Biochemist: The target is a Fur family ferric uptake transcriptional regulator from Nonomuraea, possibly just one domain of it. What is the site like?

Structural biologist: It is a patch of helices and loops bearing arginines, threonines and some hydrophobic side chains. All structures and binding outcomes here are computed, not measured.

Biochemist: The target sequence is: MTPSSTATALLKNVGLSPTRQRRVVVERLIGLERPVSAQALHEELQANGARLGLTTVYRTLNALAENGLAHVFEDHGETTYRLCGPNHHHHLVCQSCGTVIEGPPVPELGRWLRRLGTEHGFQAERHHFEVYGTCGTCRLAGEPGTIAPPTQ

The starting minibinder is: SFFEELYEVLEEFYEEFMEKYEKELANLDEDELEDLMDKFSSQLKEKYKEFMKKNGLSPDYGNPPPFDFFIGFAMDRVDEIEKLYKRKKAQ

Folding the sequences together gives this model.
Amino acid sequence: MTPSSTATALLKNVGLSPTRQRRVVVERLIGLERPVSAQALHEELQANGARLGLTTVYRTLNALAENGLAHVFEDHGETTYRLCGPNHHHHLVCQSCGTVIEGPPVPELGRWLRRLGTEHGFQAERHHFEVYGTCGTCRLAGEPGTIAPPTQ
Amino acid sequence: SFFEELYEVLEEFYEEFMEKYEKELANLDEDELEDLMDKFSSQLKEKYKEFMKKNGLSPDYGNPPPFDFFIGFAMDRVDEIEKLYKRKKAQ
């Protein structure tokens, strides 16, 4: 699938009209491997010649996050966003550089979680987990971590 | 107070913007509406930057309380513009 057709599908999935401006935001987000703030994304898009406002970036990112299509992270108190893969909800997050490694499904964990839900009469719809640490490159460089889950 | 003054500056701009553009909302398609909302937020940001500089403060997001106030205001008013658009289109 092309980034443009994927962006349109994602926008429709969250109930947003796929305006030109919103598609530009999502298309760029598809190409990013690390979380990005609304500010940084907007600055990058403007630097590449896109004509759109910061509020369009915020509204698009928030809609994706509210519908579970983007994960939200915190970096130095700043909210950052990254698209989720359709079937990958397990991440290793480098606190130093922001690299996100998506892990394959863990059948044993999924089975355990389903049993836990059944035992409590809970209808589980989805799960994900994130492990915050330091990637090999950053460990060799000795950089301290700055990226964390958002504070509640 | 500082935030009361900031609010008044931003709200005055919103009122002026709406006086200029409200009657034309129903004539826009969704792409044109988004362009108008982006125009609003960009021009509002300039008012915010002027206010912050007048008060000797950095306007960027590295100064979170004023910036978060600005962006929240902008988002709320963009939502209001979109709601008005939908009401006019439904007529």

What does trial 1, L10M, do to the binder?

Structural biologist: It is predicted to be helpful and becomes the current lead. Neither side chain at this helix 1 position steadily touches the target, and binder Phe67 loosens against target Gln39, so the contacts don't explain the gain.

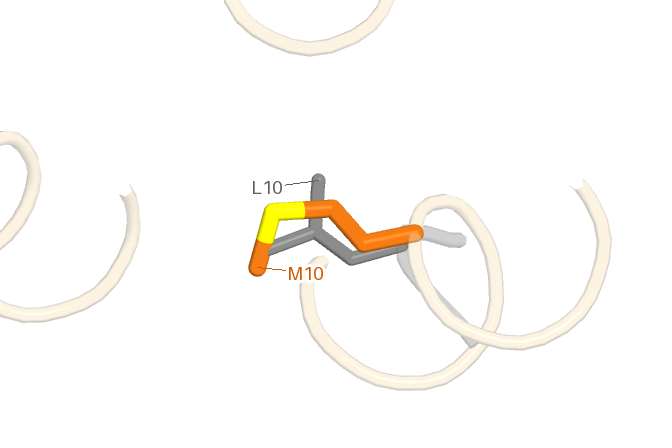
L10M, with no target residue near enough to draw; close-ups show old side chains in gray, new ones in orange and target residues in blue. Dashes in these pictures mark polar contacts in a single prediction; the discussion ignores those that don't recur across predictions.

Biochemist: Trial 2 is F67Y/I71R/M75E/E82I, in helix 3.

Structural biologist: That ranks far worse. Binder Ile71 and Met75 together cover target Leu54, Thr55, Tyr58 and Arg59, whereas Arg71 keeps only Tyr58 and Glu75 makes glancing contact. Ile82 cannot form Glu82's salt bridges to target Arg22 and Arg59. Lost packing and lost charge pairing may both contribute.

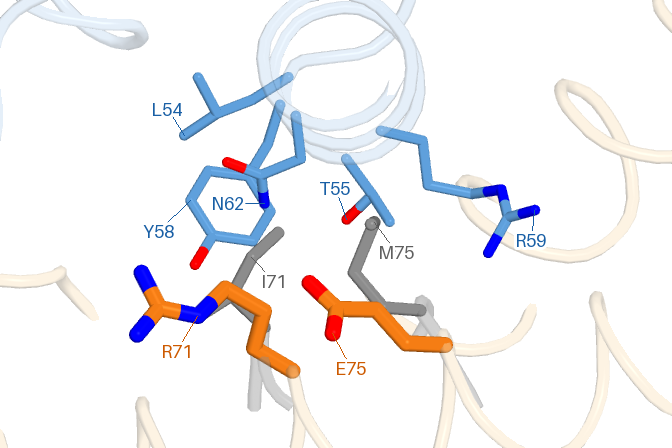
M75E and I71R with target Leu54, Thr55, Tyr58 and Arg59.

Biochemist: And trial 3, Y7F/K45L?

Structural biologist: The pair gives a better predicted binder and is carried forward. Position 7 has no steady target contact either way, and Leu45 drops Lys45's faint touch on target Gln39. Any benefit may lie within the binder's own fold.

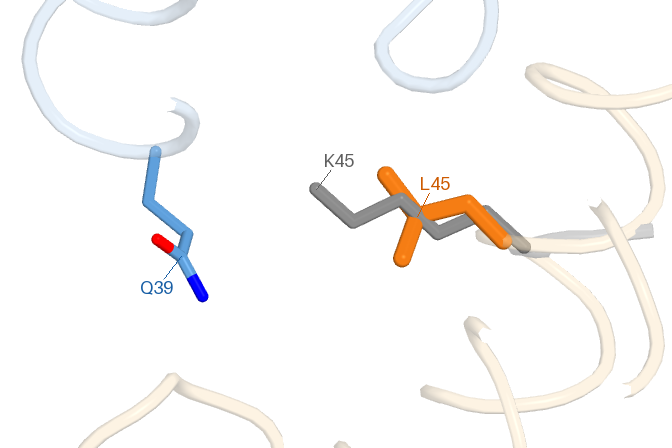
K45L with target Gln39.

Biochemist: How does trial 4, E34L/I71M/D76N/E80I, fare?

Structural biologist: It is predicted to be harmful. Glu34, in the binder's helix 2, hydrogen-bonds to target Thr19 and Thr56 and pairs with Arg22. Leucine still rests against target Gln21 and Thr56 but cannot make those polar links. Met71 keeps isoleucine's partners, and positions 76 and 80 make no steady contact, so I suspect E34L.

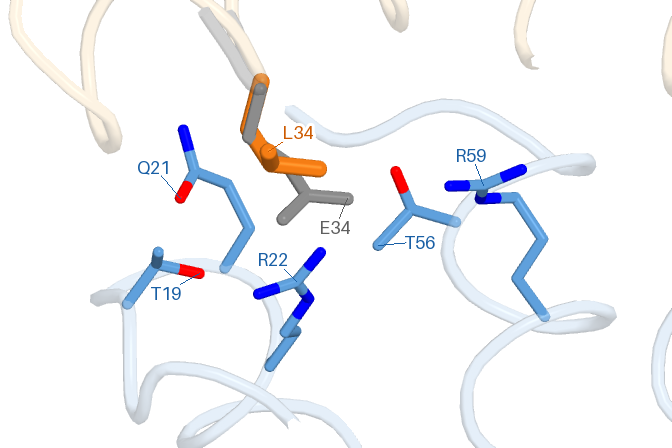
E34L with target Thr19, Gln21, Arg22 and Thr56.

Biochemist: What about S58E/R87K, trial 5?

Structural biologist: It is predicted to be harmless but no improvement, so the current lead stays. Neither the loop position nor the helix 3 position engages the target, before or after.

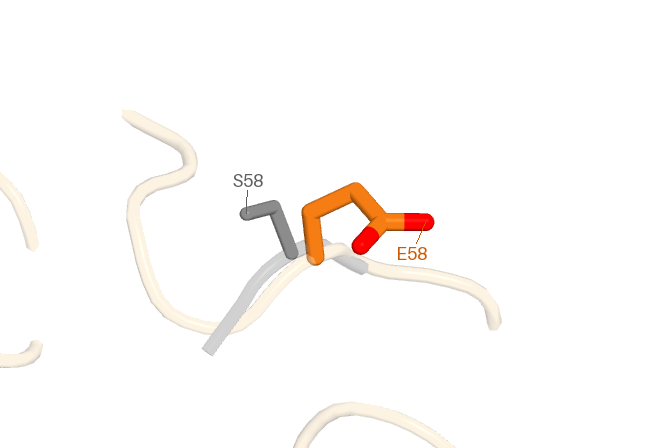
S58E, with no target residue within drawing range.

Biochemist: Trial 6 brings E30D/E34D/Y61F/M75Y.

Structural biologist: I expect a much weaker binder. Asp30 still hydrogen-bonds to target Ser17. The shorter Asp34 holds target Thr19 and Arg22 but misses Thr56, bulky Tyr75 loses target Thr55, and Phe61 loses target Glu78. Any of these losses could matter.

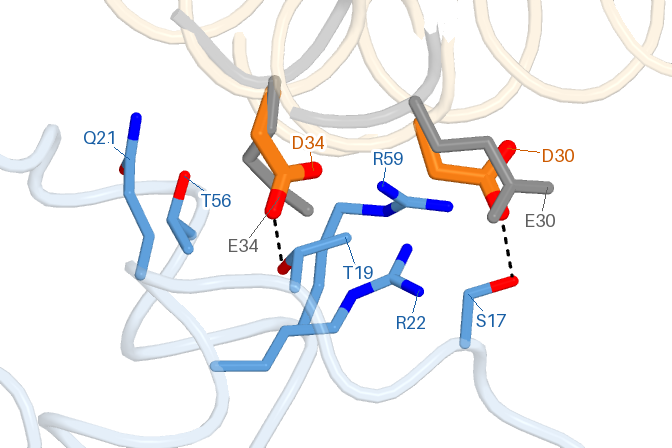
E34D and E30D with target Ser17, Thr19, Arg22 and Thr56.

Biochemist: And D35R/S41N/M75L/D79F in trial 7?

Structural biologist: It is predicted to be very damaging, and no reliable bound arrangement emerges. In the current lead, Asp35 and Asp79 pair with target Arg20 and Arg59 respectively, while Ser41 and Met75 meet target Thr55. Reversing one charge and erasing another plausibly suits these arginines badly, but the new contacts are unknown.

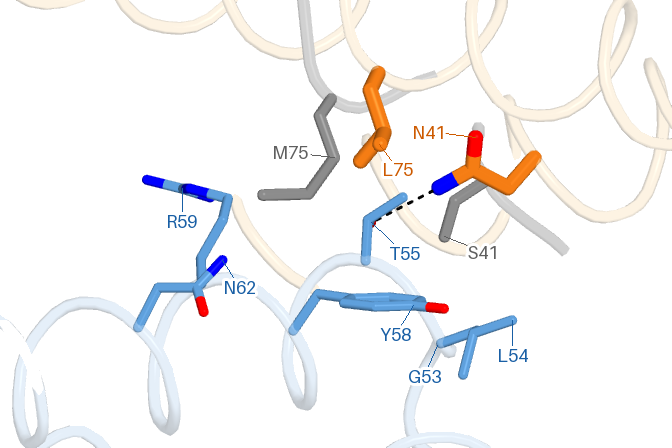
M75L and S41N with target Leu54, Thr55, Tyr58 and Arg59.

Biochemist: Trial 8 combines M37V/D38E/A74L/D79F.

Structural biologist: This ranks far worse, again without a trustworthy placement. Binder Asp38 normally lies against target Leu52 and Gly53, hydrogen-bonding to the Gly53 backbone and Thr56, so a longer acid may not fit. Met37 and Ala74 only graze the target. D79F appears in both unplaced designs, which is suggestive, though it never comes alone.

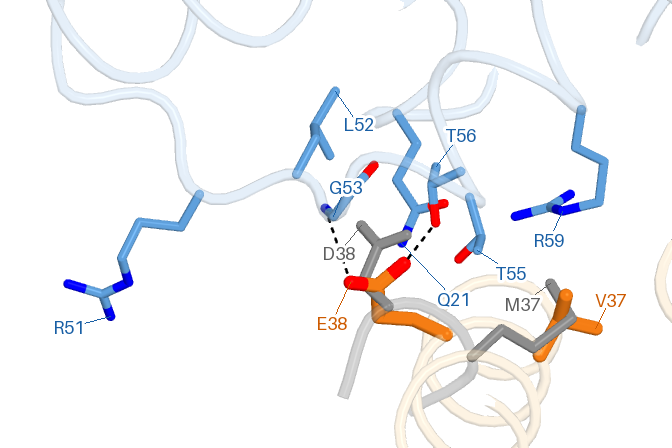
D38E and M37V with target Leu52, Gly53, Thr55 and Thr56.

Biochemist: What does E34D do by itself, in trial 9?

Structural biologist: It makes a poorer predicted binder. Aspartate retains target Thr19 and Arg22 but loses Thr56 and the packing against Gln21. Binder Asp31 and Asp38 also lose hydrogen bonds, to target Gln21 and Thr56 respectively. The charge is unchanged, so glutamate's extra reach seems to matter.

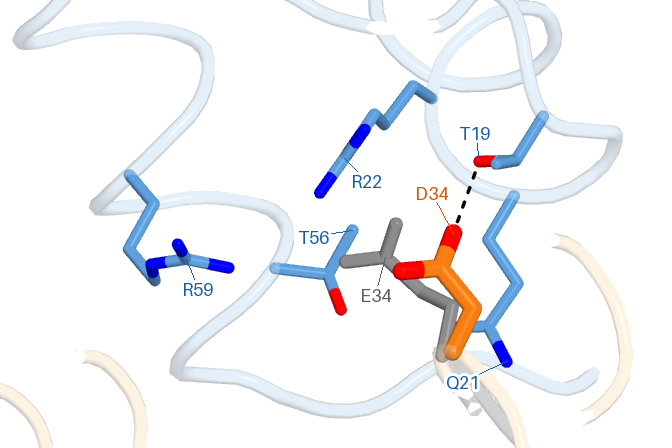
E34D with target Thr19, Gln21, Arg22 and Thr56.

Biochemist: Trial 10 is F2I/S42T/M75L/I81V.

Structural biologist: The set is predicted to be advantageous and becomes the current lead. Leu75 nestles against target Thr55, Tyr58 and Arg59, as methionine does. Thr42, like serine, just brushes target Gly53, and positions 2 and 81 have no steady partner. The contacts single out no cause, though M75L now looks an unlikely sole culprit in trial 7.

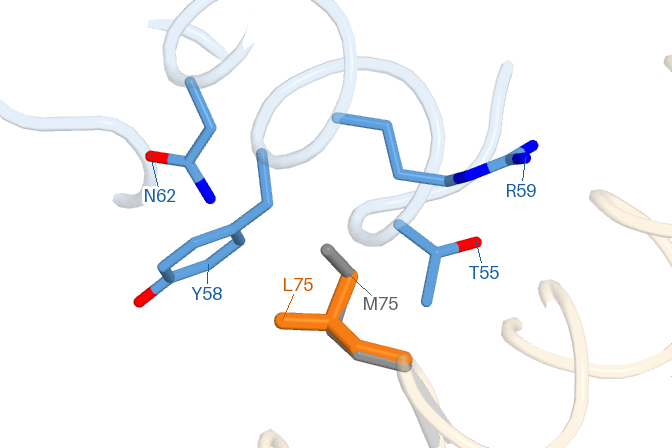
M75L with target Thr55, Tyr58 and Arg59.

Biochemist: How about trial 11, L57K/Y61F/I71M/L75M?

Structural biologist: It is a far poorer predicted binder. Met75 loses target Thr55, while Met71 picks it up alongside Leu54 and Tyr58. Binder loop positions 57 and 61 lack steady contacts before and after. So modest a reshuffle hardly explains the drop.

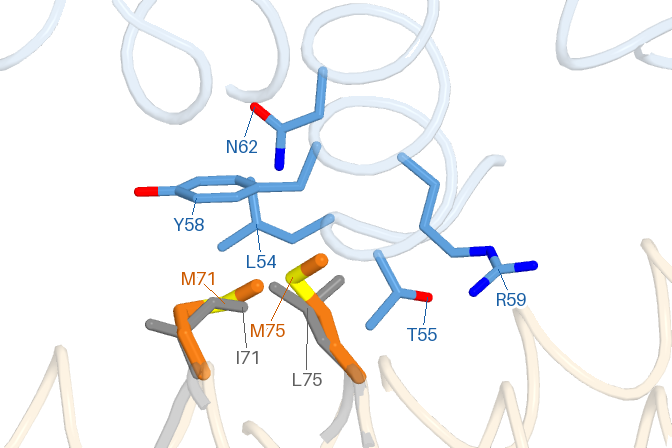
L75M and I71M with target Leu54, Thr55, Tyr58 and Arg59.

Biochemist: And Y14D/F51K, trial 12?

Structural biologist: That ranks worse. Neither position steadily contacts the target, yet binder Asp31 and Glu34 lose their respective hydrogen bonds to target Gln21 and Thr56. Swapping aromatic rings for charges may unsettle the binder's helices.

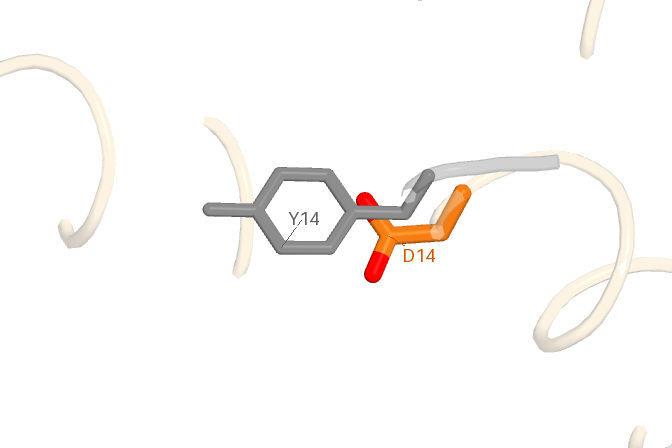
Y14D, with no target residue close enough to show.

Biochemist: Trial 13 takes Y14D alone.

Structural biologist: It is predicted to be harmful even without F51K. Position 14 remains out of contact, but binder Glu34 again loses its bond to target Thr56. Tyr14 may support the interface indirectly from helix 1.

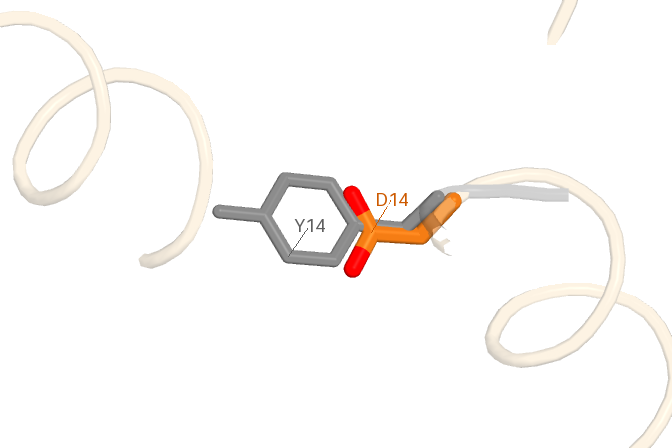
Y14D alone, with no target residue nearby to draw.

Biochemist: What comes of trial 14, E30P/E34V/F67H/E82K?

Structural biologist: It is expected to bind much more weakly. Pro30 gives up the hydrogen bond to target Ser17, and Val34 keeps only contact with target Gln21. His67 hydrogen-bonds to target Gln39 but leaves Leu54. Lys82 replaces salt bridges with a positive charge near target Arg59, probably a repulsive one. Binder Asp31 loses its hydrogen bonds too.

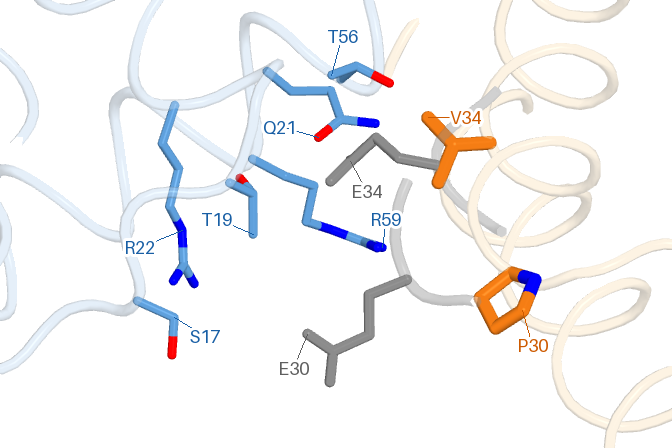
E34V and E30P with target Ser17, Gln21, Arg22 and Thr56.

Biochemist: And trial 15, F3Y/L44A?

Structural biologist: These mutations are predicted to be tolerated, ranking about level, and are not kept. Neither position has a steady target partner in either form.

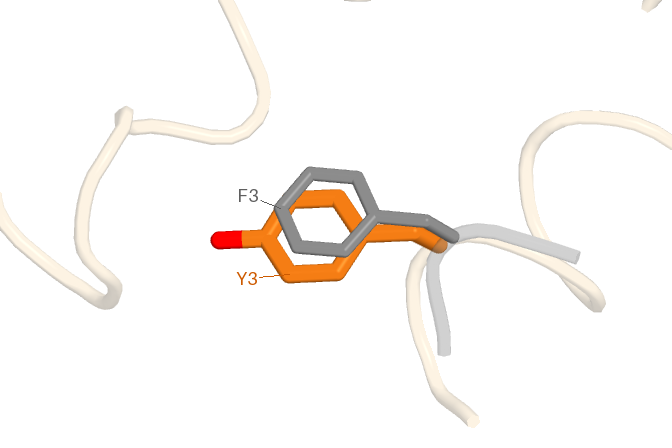
F3Y, with no target residue close enough to appear.

Biochemist: Trial 16 is D35N/F67D/V78L/E82R.

Structural biologist: The combination ranks far worse. Asn35 keeps the hydrogen bond to target Gln21 but lacks the charge to pair with Arg20. Asp67 abandons target Gln39 and Leu54, Leu78 loses target Arg59, and Arg82 faces the like charge of target Arg22. Binder Ser41 gains hydrogen bonds to the target backbone, but binder Glu30 and Asp31 lose contacts, suggesting a shifted fit.

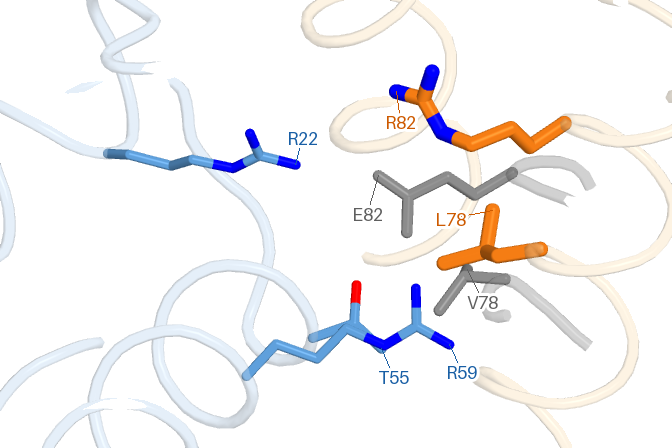
V78L and E82R with target Arg22, Thr55 and Arg59.

Biochemist: Which design is best overall?

Structural biologist: The one from trial 10, carrying F2I/Y7F/L10M/S42T/K45L/M75L/I81V. It ranks far better than the start, with a confidently predicted interface.

Its sequence is: SIFEELFEVMEEFYEEFMEKYEKELANLDEDELEDLMDKFSTQLLEKYKEFMKKNGLSPDYGNPPPFDFFIGFALDRVDEVEKLYKRKKAQ

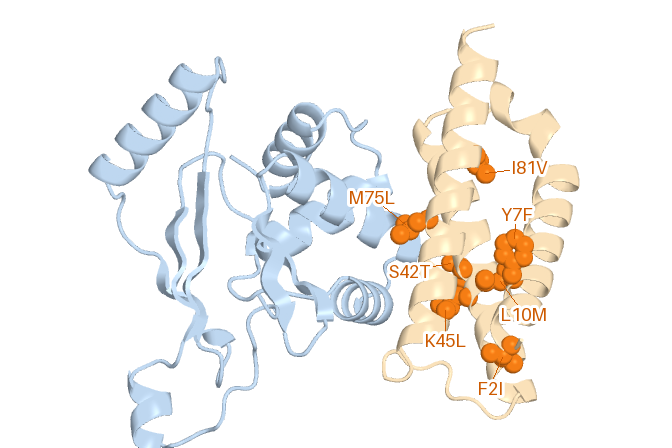
The final complex, with the target pale blue, the binder pale orange and side chains that differ from the start as orange spheres.

Biochemist: So what does this target want from a binder?

Structural biologist: The predictions favor acids facing its arginines: binder Asp31 and Asp35 at Arg20, Glu34 and Glu82 at Arg22, and Asp79 and Glu82 at Arg59. The case is clearest for Glu34, where even aspartate ranks worse. Binder Glu30, Asp38 and Ser41 add hydrogen bonds to target Ser17, Gly53, Thr55 and Thr56. Beside these, the predictions favor hydrophobic Phe67, Ile71, Leu75 and Val78 on the binder, covering the patch around target Leu54, Thr55 and Tyr58.

They disfavor positive charges opposite the arginines, removal of the acids and charges on that hydrophobic face, although this evidence comes from grouped mutations. They also favor keeping binder Tyr14 over aspartate, even though it makes no steady contact with the target.